# Mutating a nanobody against an Algoriphagus YdhG-like protein

The target is a YdhG-like domain-containing protein from Algoriphagus. The nanobody sits on a site made of helices and loops, where hydrophobic side chains lie among many acidic ones.

Target sequence: MSEIKTKATTDSVEDFLNTIEHPGRKADGLKLLQLFIEVTGEEPVMWGPSIIGFGKYNYKYPSGKEMEWFPVGFSPRKQSISIYVMLEKKDLEPFLAKLGKHKKSKGCIYINKMSDVDEEIFRKMIHTSIHLIQSKKQ

Starting nanobody: EVQLVESGGGLVQPGGSLTLSCAASGFTSSNYYMAWYRQAPGKKRELVAAIFPKGITVYMDSVKGRFTISRDNAKNSVYLQMNSLRAEDTAVYYCARFDYGRGGYNSWGQGTLVTVSS

Computed backbone of the complex, before any changes:
Amino acid sequence: MSEIKTKATTDSVEDFLNTIEHPGRKADGLKLLQLFIEVTGEEPVMWGPSIIGFGKYNYKYPSGKEMEWFPVGFSPRKQSISIYVMLEKKDLEPFLAKLGKHKKSKGCIYINKMSDVDEEIFRKMIHTSIHLIQSKKQ
Amino acid sequence: EVQLVESGGGLVQPGGSLTLSCAASGFTSSNYYMAWYRQAPGKKRELVAAIFPKGITVYMDSVKGRFTISRDNAKNSVYLQMNSLRAEDTAVYYCARFDYGRGGYNSWGQGTLVTVSS
């Protein structure tokens, strides 16, 4: 299993969002920032150059090495918006079935725009993910 | 102690304008995500507008273009300029500070009533 190279930074989330040129992607980025803050109660943190993460947990590799990661987050990209959740397949699939237009890939969900998805289902998915992670171990 | 005091509510005709003020004390408001929420009778409290520490603003769709959130750091205050008011804007308006971390609580003011009626 590859080790995670992306790390938390002190870079400004607001400065990052202001760099987005596409008006629709920028508007969705701002909507997502507000949504994640409301649902999680966590401070937004830049992880690497483009991921906005919420919350924190430690991941332990089979080698015994530990590193930090975030239970939920998002990344506005050129082609899509990446959505990061830490839900196992059994917990994730009921949300995806009702979410609306998306693609699932290893490690994240891709959406084109927030108007393609059911916002209440989206909110519940994020809430469930961060709650399950926090209830296991902190 | 943290206090948020809203003012500026009142009765206004459709198409009119009001400016809501939120005086903050006990903390530096420019360091926080600050917001205006509203609650109409029989409805859940909903976000109207928010302003982030570096000045990013967000608005609910129905008020975008009509409402402007701002802050005056010298007065430690947050404002909501409401233009082109409609009957559906009638609500109690609350100023809030978002308290990051595991508690997740917003600190709230007591609210100011805005009534839009002929």

Numbering is sequential along each chain, with no antibody scheme. At the start, CDR2 lies against the target's helical residues E14, D15, L30, L33, Q34 and I37, while CDR3 reaches its G41–P44 loop. All structures and effects described here come from computation rather than experiment.

## Y100R and R102K

In CDR3, Y100 rests against target I37, E42, E43 and P44, while R102 has no stable partner. The double mutant is predicted to bind far more strongly than the starting design.

R100 forms a salt bridge with target E43, and the pose shifts, bringing binder Y33 onto target P44 and binder L47 onto target I37 and E38. A cation plausibly suits this acidic loop, though the new packing may matter as much, and neither mutation is tested alone. Both are carried forward.

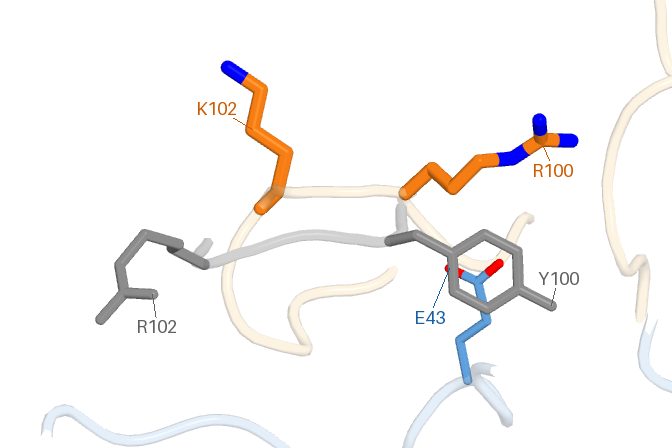
Y100R and R102K near target E43, with the old binder laid onto the new pose, old side chains in gray, new ones in orange and the target's in blue. Dashes in these pictures mark polar contacts in a single prediction; the text counts only contacts that most of the models share.

## S29V and Y105A

Neither S29 in CDR1 nor Y105 in CDR3 makes a lasting contact with the target. In silico, this pair looks like an upgrade.

V29 remains free of the target, and A105 only grazes target G41. Binder R100 actually loses its salt bridge and packing with target E43, so that pairing seems dispensable. The contacts do not explain the gain, but both mutations stay.

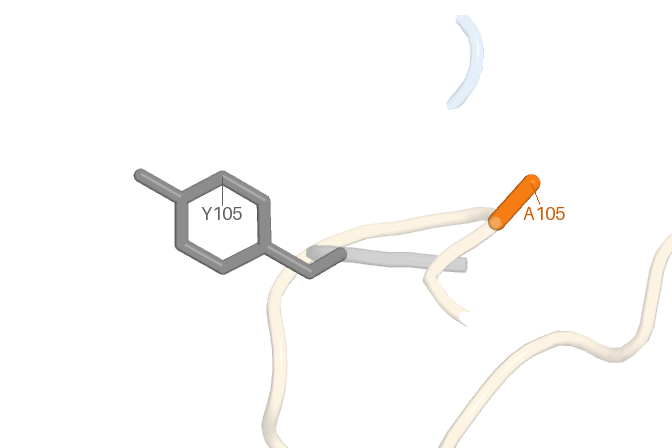
Y105A, with the old binder laid onto the new pose and no target residue near enough to draw.

## P53Y and Y59Q

In CDR2, P53 brushes target E14, and Y59 makes a backbone hydrogen bond to target Q34. With these mutations, the predicted hold on the target loosens sharply.

Q59 retains that bond and Y53 adds a backbone bond to E14, so the contacts offer no explanation. Proline may help set the loop's shape, or the original tyrosine may support the nanobody's fold. The pair is dropped.

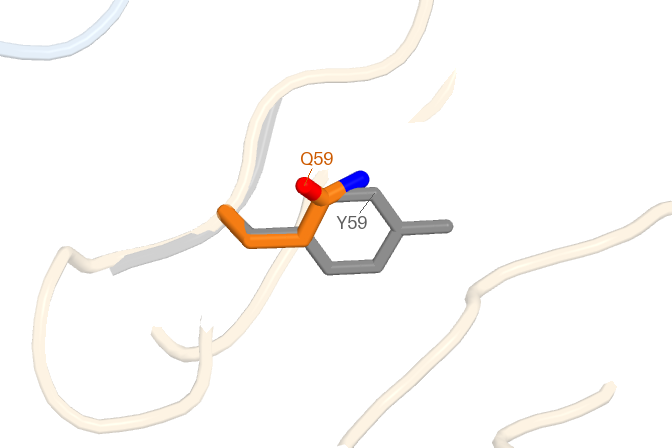
Y59Q, with no target residue close enough to show.

## G103Q

G103 in CDR3 makes only glancing contact with target E42 and E43. Under G103Q, the interface is expected to become neither stronger nor weaker.

The glutamine settles against E42, perhaps gaining only enough to pay for ordering a flexible side chain. Glycine stays.

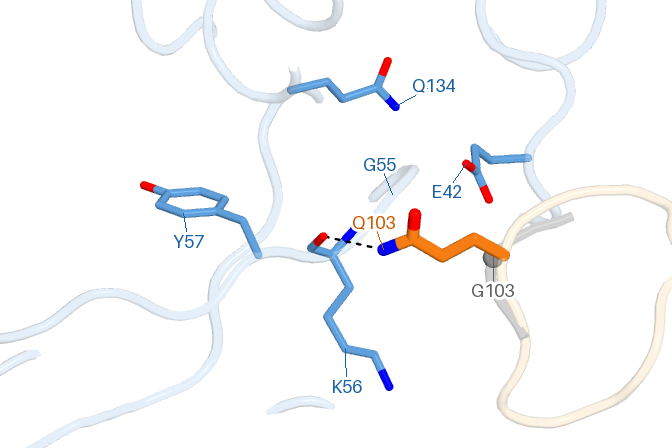
G103Q among target E42, G55, K56, Y57 and Q134.

## F52L and G103L

F52 in CDR2 lies against target E14, L33, I37 and P44, while binder G103 skims the acidic loop. This mutant is predicted to bind more weakly than the best design so far.

L52 reaches only E14, and binder V58 loses target L33. L103 meets target E42 and Q134, and binder R100 regains its salt bridge to target E43. Lost hydrophobic packing could be the cost, but so could a greasy leucine beside the acidic loop. Neither mutation is kept.

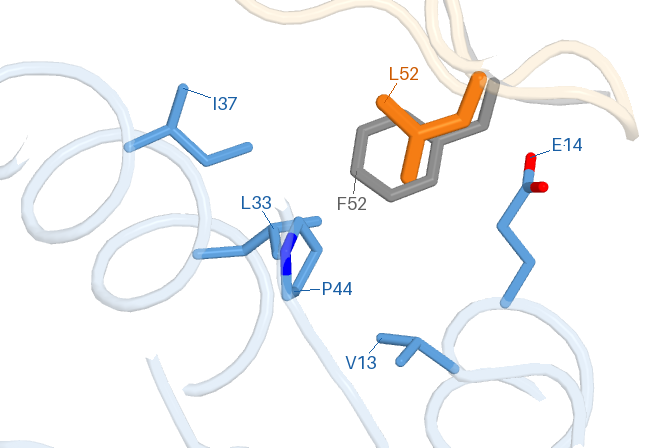
F52L with target V13, E14, L33, I37 and P44.

## Y33L

Binder Y33, in CDR1, leans on target P44. Checked computationally, leucine here looks like an improvement.

The leucine only brushes target E43 and P44, so added packing at this position is not the reason. A smaller side chain may let CDR3 settle better: in this design, binder G103 and G104 make backbone hydrogen bonds to target E43 and E42, respectively. Y33L is carried forward.

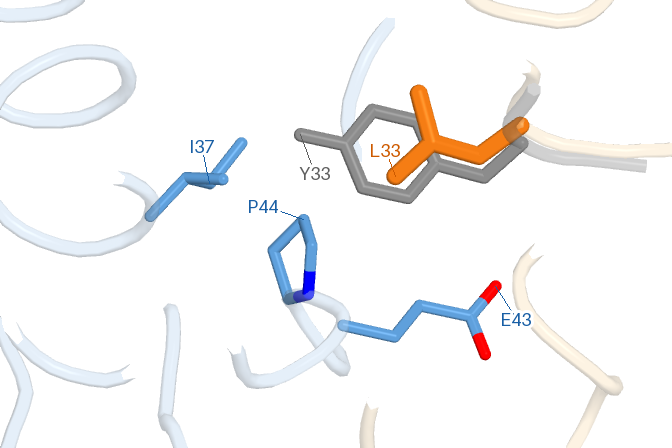
Y33L beside target I37, E43 and P44.

## L33D and I56R

Binder L33 lightly touches target E43 and P44. I56 in CDR2 packs against target E14 and L30 and makes a backbone hydrogen bond to E14. With both mutated, the modelled grip becomes much looser.

No reliable pose emerges, so there are no new contacts to read. Aspartate may be repelled by the acidic loop, and arginine may fit poorly against hydrophobic L30. Both are discarded.

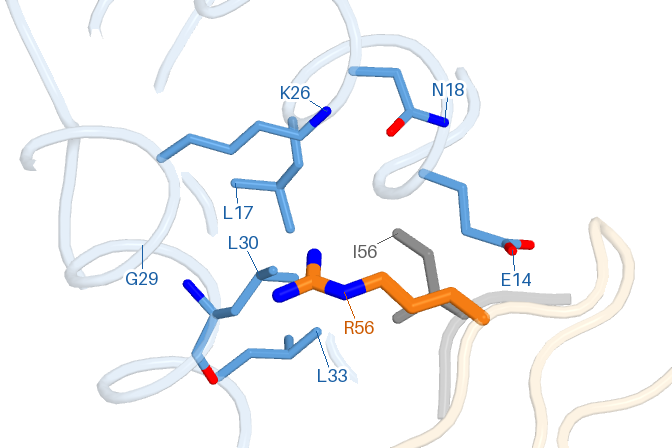
I56R laid onto the earlier pose, near target residues including E14, L17, L30 and L33.

## G103D

Binder G103 now shares a main-chain hydrogen bond with target E43. Under G103D, the interface is predicted to become far weaker.

D103 lies instead against target V39 and H127. Binder G104 loses its bond to target E42, and binder V58 loses target L33. Since glutamine was tolerated here, albeit before Y33L, charge repulsion seems likelier than a simple lack of room. Glycine is retained.

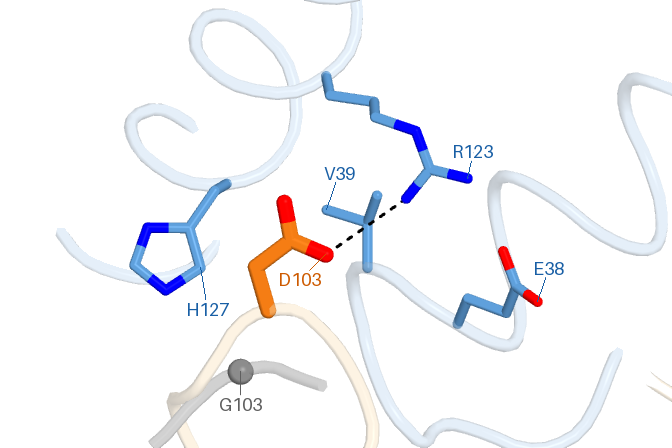
G103D with target E38, V39, R123 and H127, the old binder laid onto the new pose.

## P53G and K54T

Binder P53 grazes target E14. Its neighbour K54 packs against target E14 and D15, with a backbone hydrogen bond to the first and a salt bridge to the second. Computed binding for this mutant is much weaker than for the best design so far.

The nanobody cannot be placed with confidence. Threonine cannot make the salt bridge, and glycine may slacken CDR2; either could account for the loss. Neither is adopted.

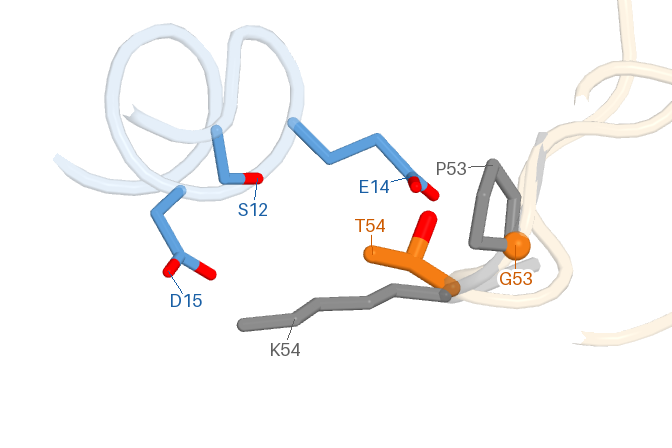
P53G and K54T laid onto the earlier pose, beside target S12, E14 and D15.

## F98N

F98 in CDR3 rests on target E42 and E43. In silico, asparagine here looks like a large downgrade.

N98 contacts target G41 instead, and the pose shifts. Binder L47 trades target I37 for Q34, binder K54 stops packing against target D15, and binder Y59 loses its bond to Q34. The ring probably acts as a brace that keeps the wider interface in register, and F98 stays.

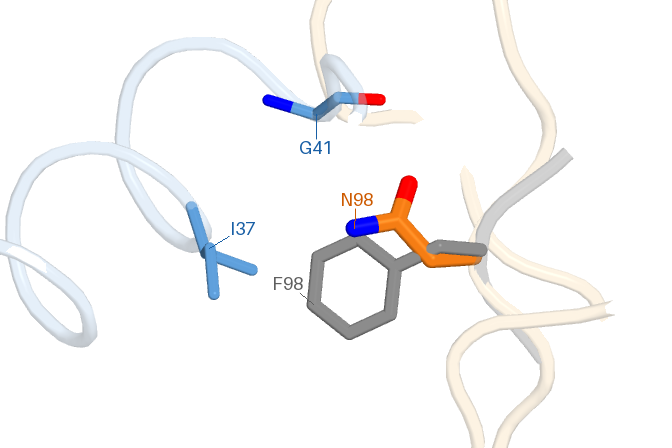
F98N near target I37 and G41, with the old binder laid onto the new pose.

## N31D and F52L

N31 in CDR1 has no consistent partner, while binder F52 spans target E14, L33, I37 and P44. With this pair, the predicted hold is essentially unchanged.

L52 again keeps only E14, but binder L33 now packs against target P44, perhaps compensating. The ring therefore seems dispensable in this setting, and the earlier loss with F52L may reflect G103L or the different background. The pair is not taken forward.

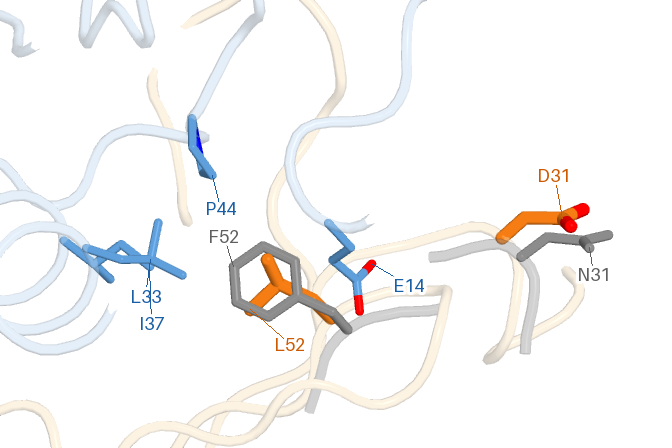
N31D and F52L with target E14, L33, I37 and P44.

## P53R and F98N

Binder P53 sits at the edge of target E14, and binder F98 lies over target E42 and E43. Under these mutations, the interface is expected to weaken greatly.

There is no trustworthy pose to inspect. F98N was already very costly alone and may suffice to explain this, so we learn little about arginine at position 53. Both are set aside.

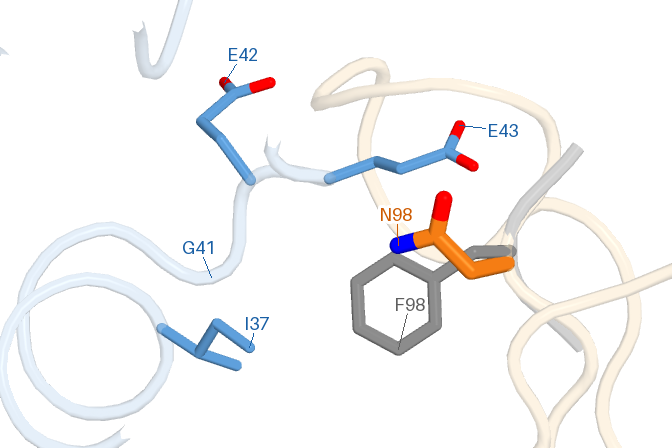
F98N laid onto the earlier pose, near target I37, G41, E42 and E43.

## D99E and K102R

In CDR3, D99 just reaches target E43, and K102 has no settled contact. This mutant is predicted to bind about as strongly as the best design so far.

E99 remains peripheral. R102 makes a salt bridge with target E68 but also presses against the positively charged target K56, so attraction and repulsion may cancel. D99 and K102 remain.

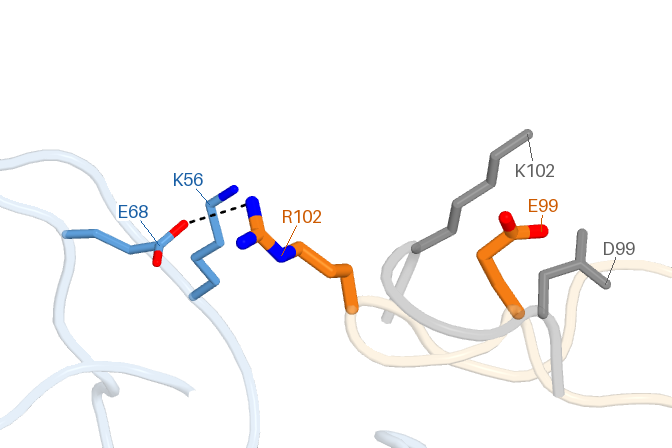
D99E and K102R with target K56 and E68.

## L33E and F98L

Binder L33 skims target E43 and P44, while binder F98 packs along target E42 and E43. Checked computationally, the pair looks like a severe step down.

The prediction settles on no dependable pose. Glutamate would add negative charge beside the acidic loop, and leucine may not replace the ring's broad surface, but their effects cannot be separated. Neither is kept.

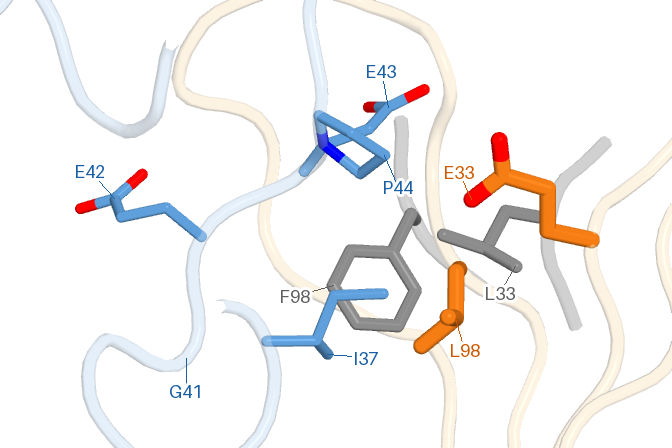
L33E and F98L with target I37, G41, E42, E43 and P44.

## V58R and G104E

V58 in CDR2 sits against target L33 and Q34, and G104 in CDR3 makes a backbone hydrogen bond to target E42. With these mutations, the computed hold loosens drastically.

Again the placement is too uncertain to interpret. Arginine may crowd a largely hydrophobic patch, while glutamate may repel E42 or distort the backbone. Both are dropped.

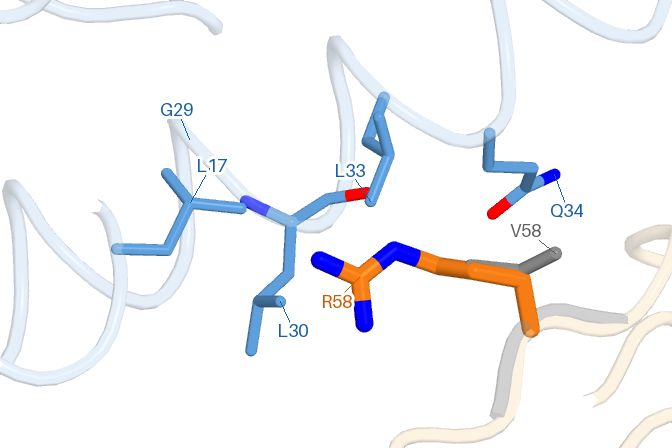
V58R laid onto the earlier pose, near target L17, G29, L30, L33 and Q34.

## The final design: S29V, Y33L, Y100R, R102K and Y105A

The best design overall is the one reached with Y33L. Its interface is confidently modelled, and it is predicted to bind far better than the start.

Final nanobody: EVQLVESGGGLVQPGGSLTLSCAASGFTVSNYLMAWYRQAPGKKRELVAAIFPKGITVYMDSVKGRFTISRDNAKNSVYLQMNSLRAEDTAVYYCARFDRGKGGANSWGQGTLVTVSS

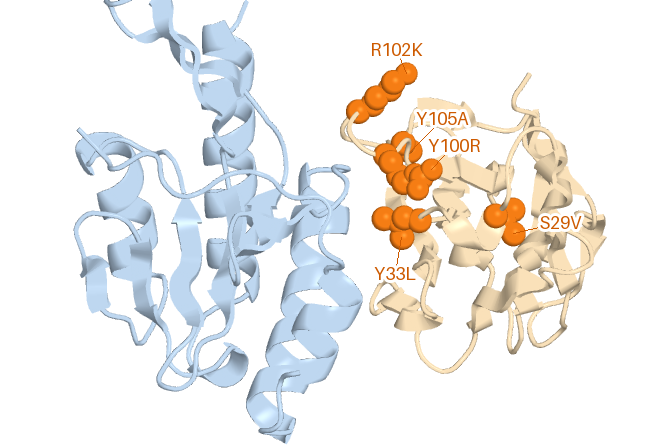
The final complex, with the target in pale blue, the binder in pale orange and side chains that differ from the start as orange spheres.

## What this target wants from a binder

On the helices, the predictions favor a CDR2 that holds target E14 through backbone bonds from binder K54, G55 and I56, with the lysine pairing with target D15. Aliphatic I56 and V58 cover target L30 and L33, and framework L47 covers target I37. Binder Y59, D61 and K64 hydrogen-bond to target Q34, and D61 also pairs with target K31. Binder position 52 carries phenylalanine, though leucine can be tolerated.

At the acidic loop, they favor phenylalanine at binder position 98, leucine over tyrosine at 33, and glycines at 103 and 104 that bond through the backbone. V29, R100, K102 and A105 belong to favorable pairs, with individual contributions unknown.

The clearest things to avoid are F98N and G103D, each costly alone. Paired mutations also argue, less firmly, against acids at binder positions 33 and 104, arginine at 56 or 58, and replacing P53, K54 or Y59.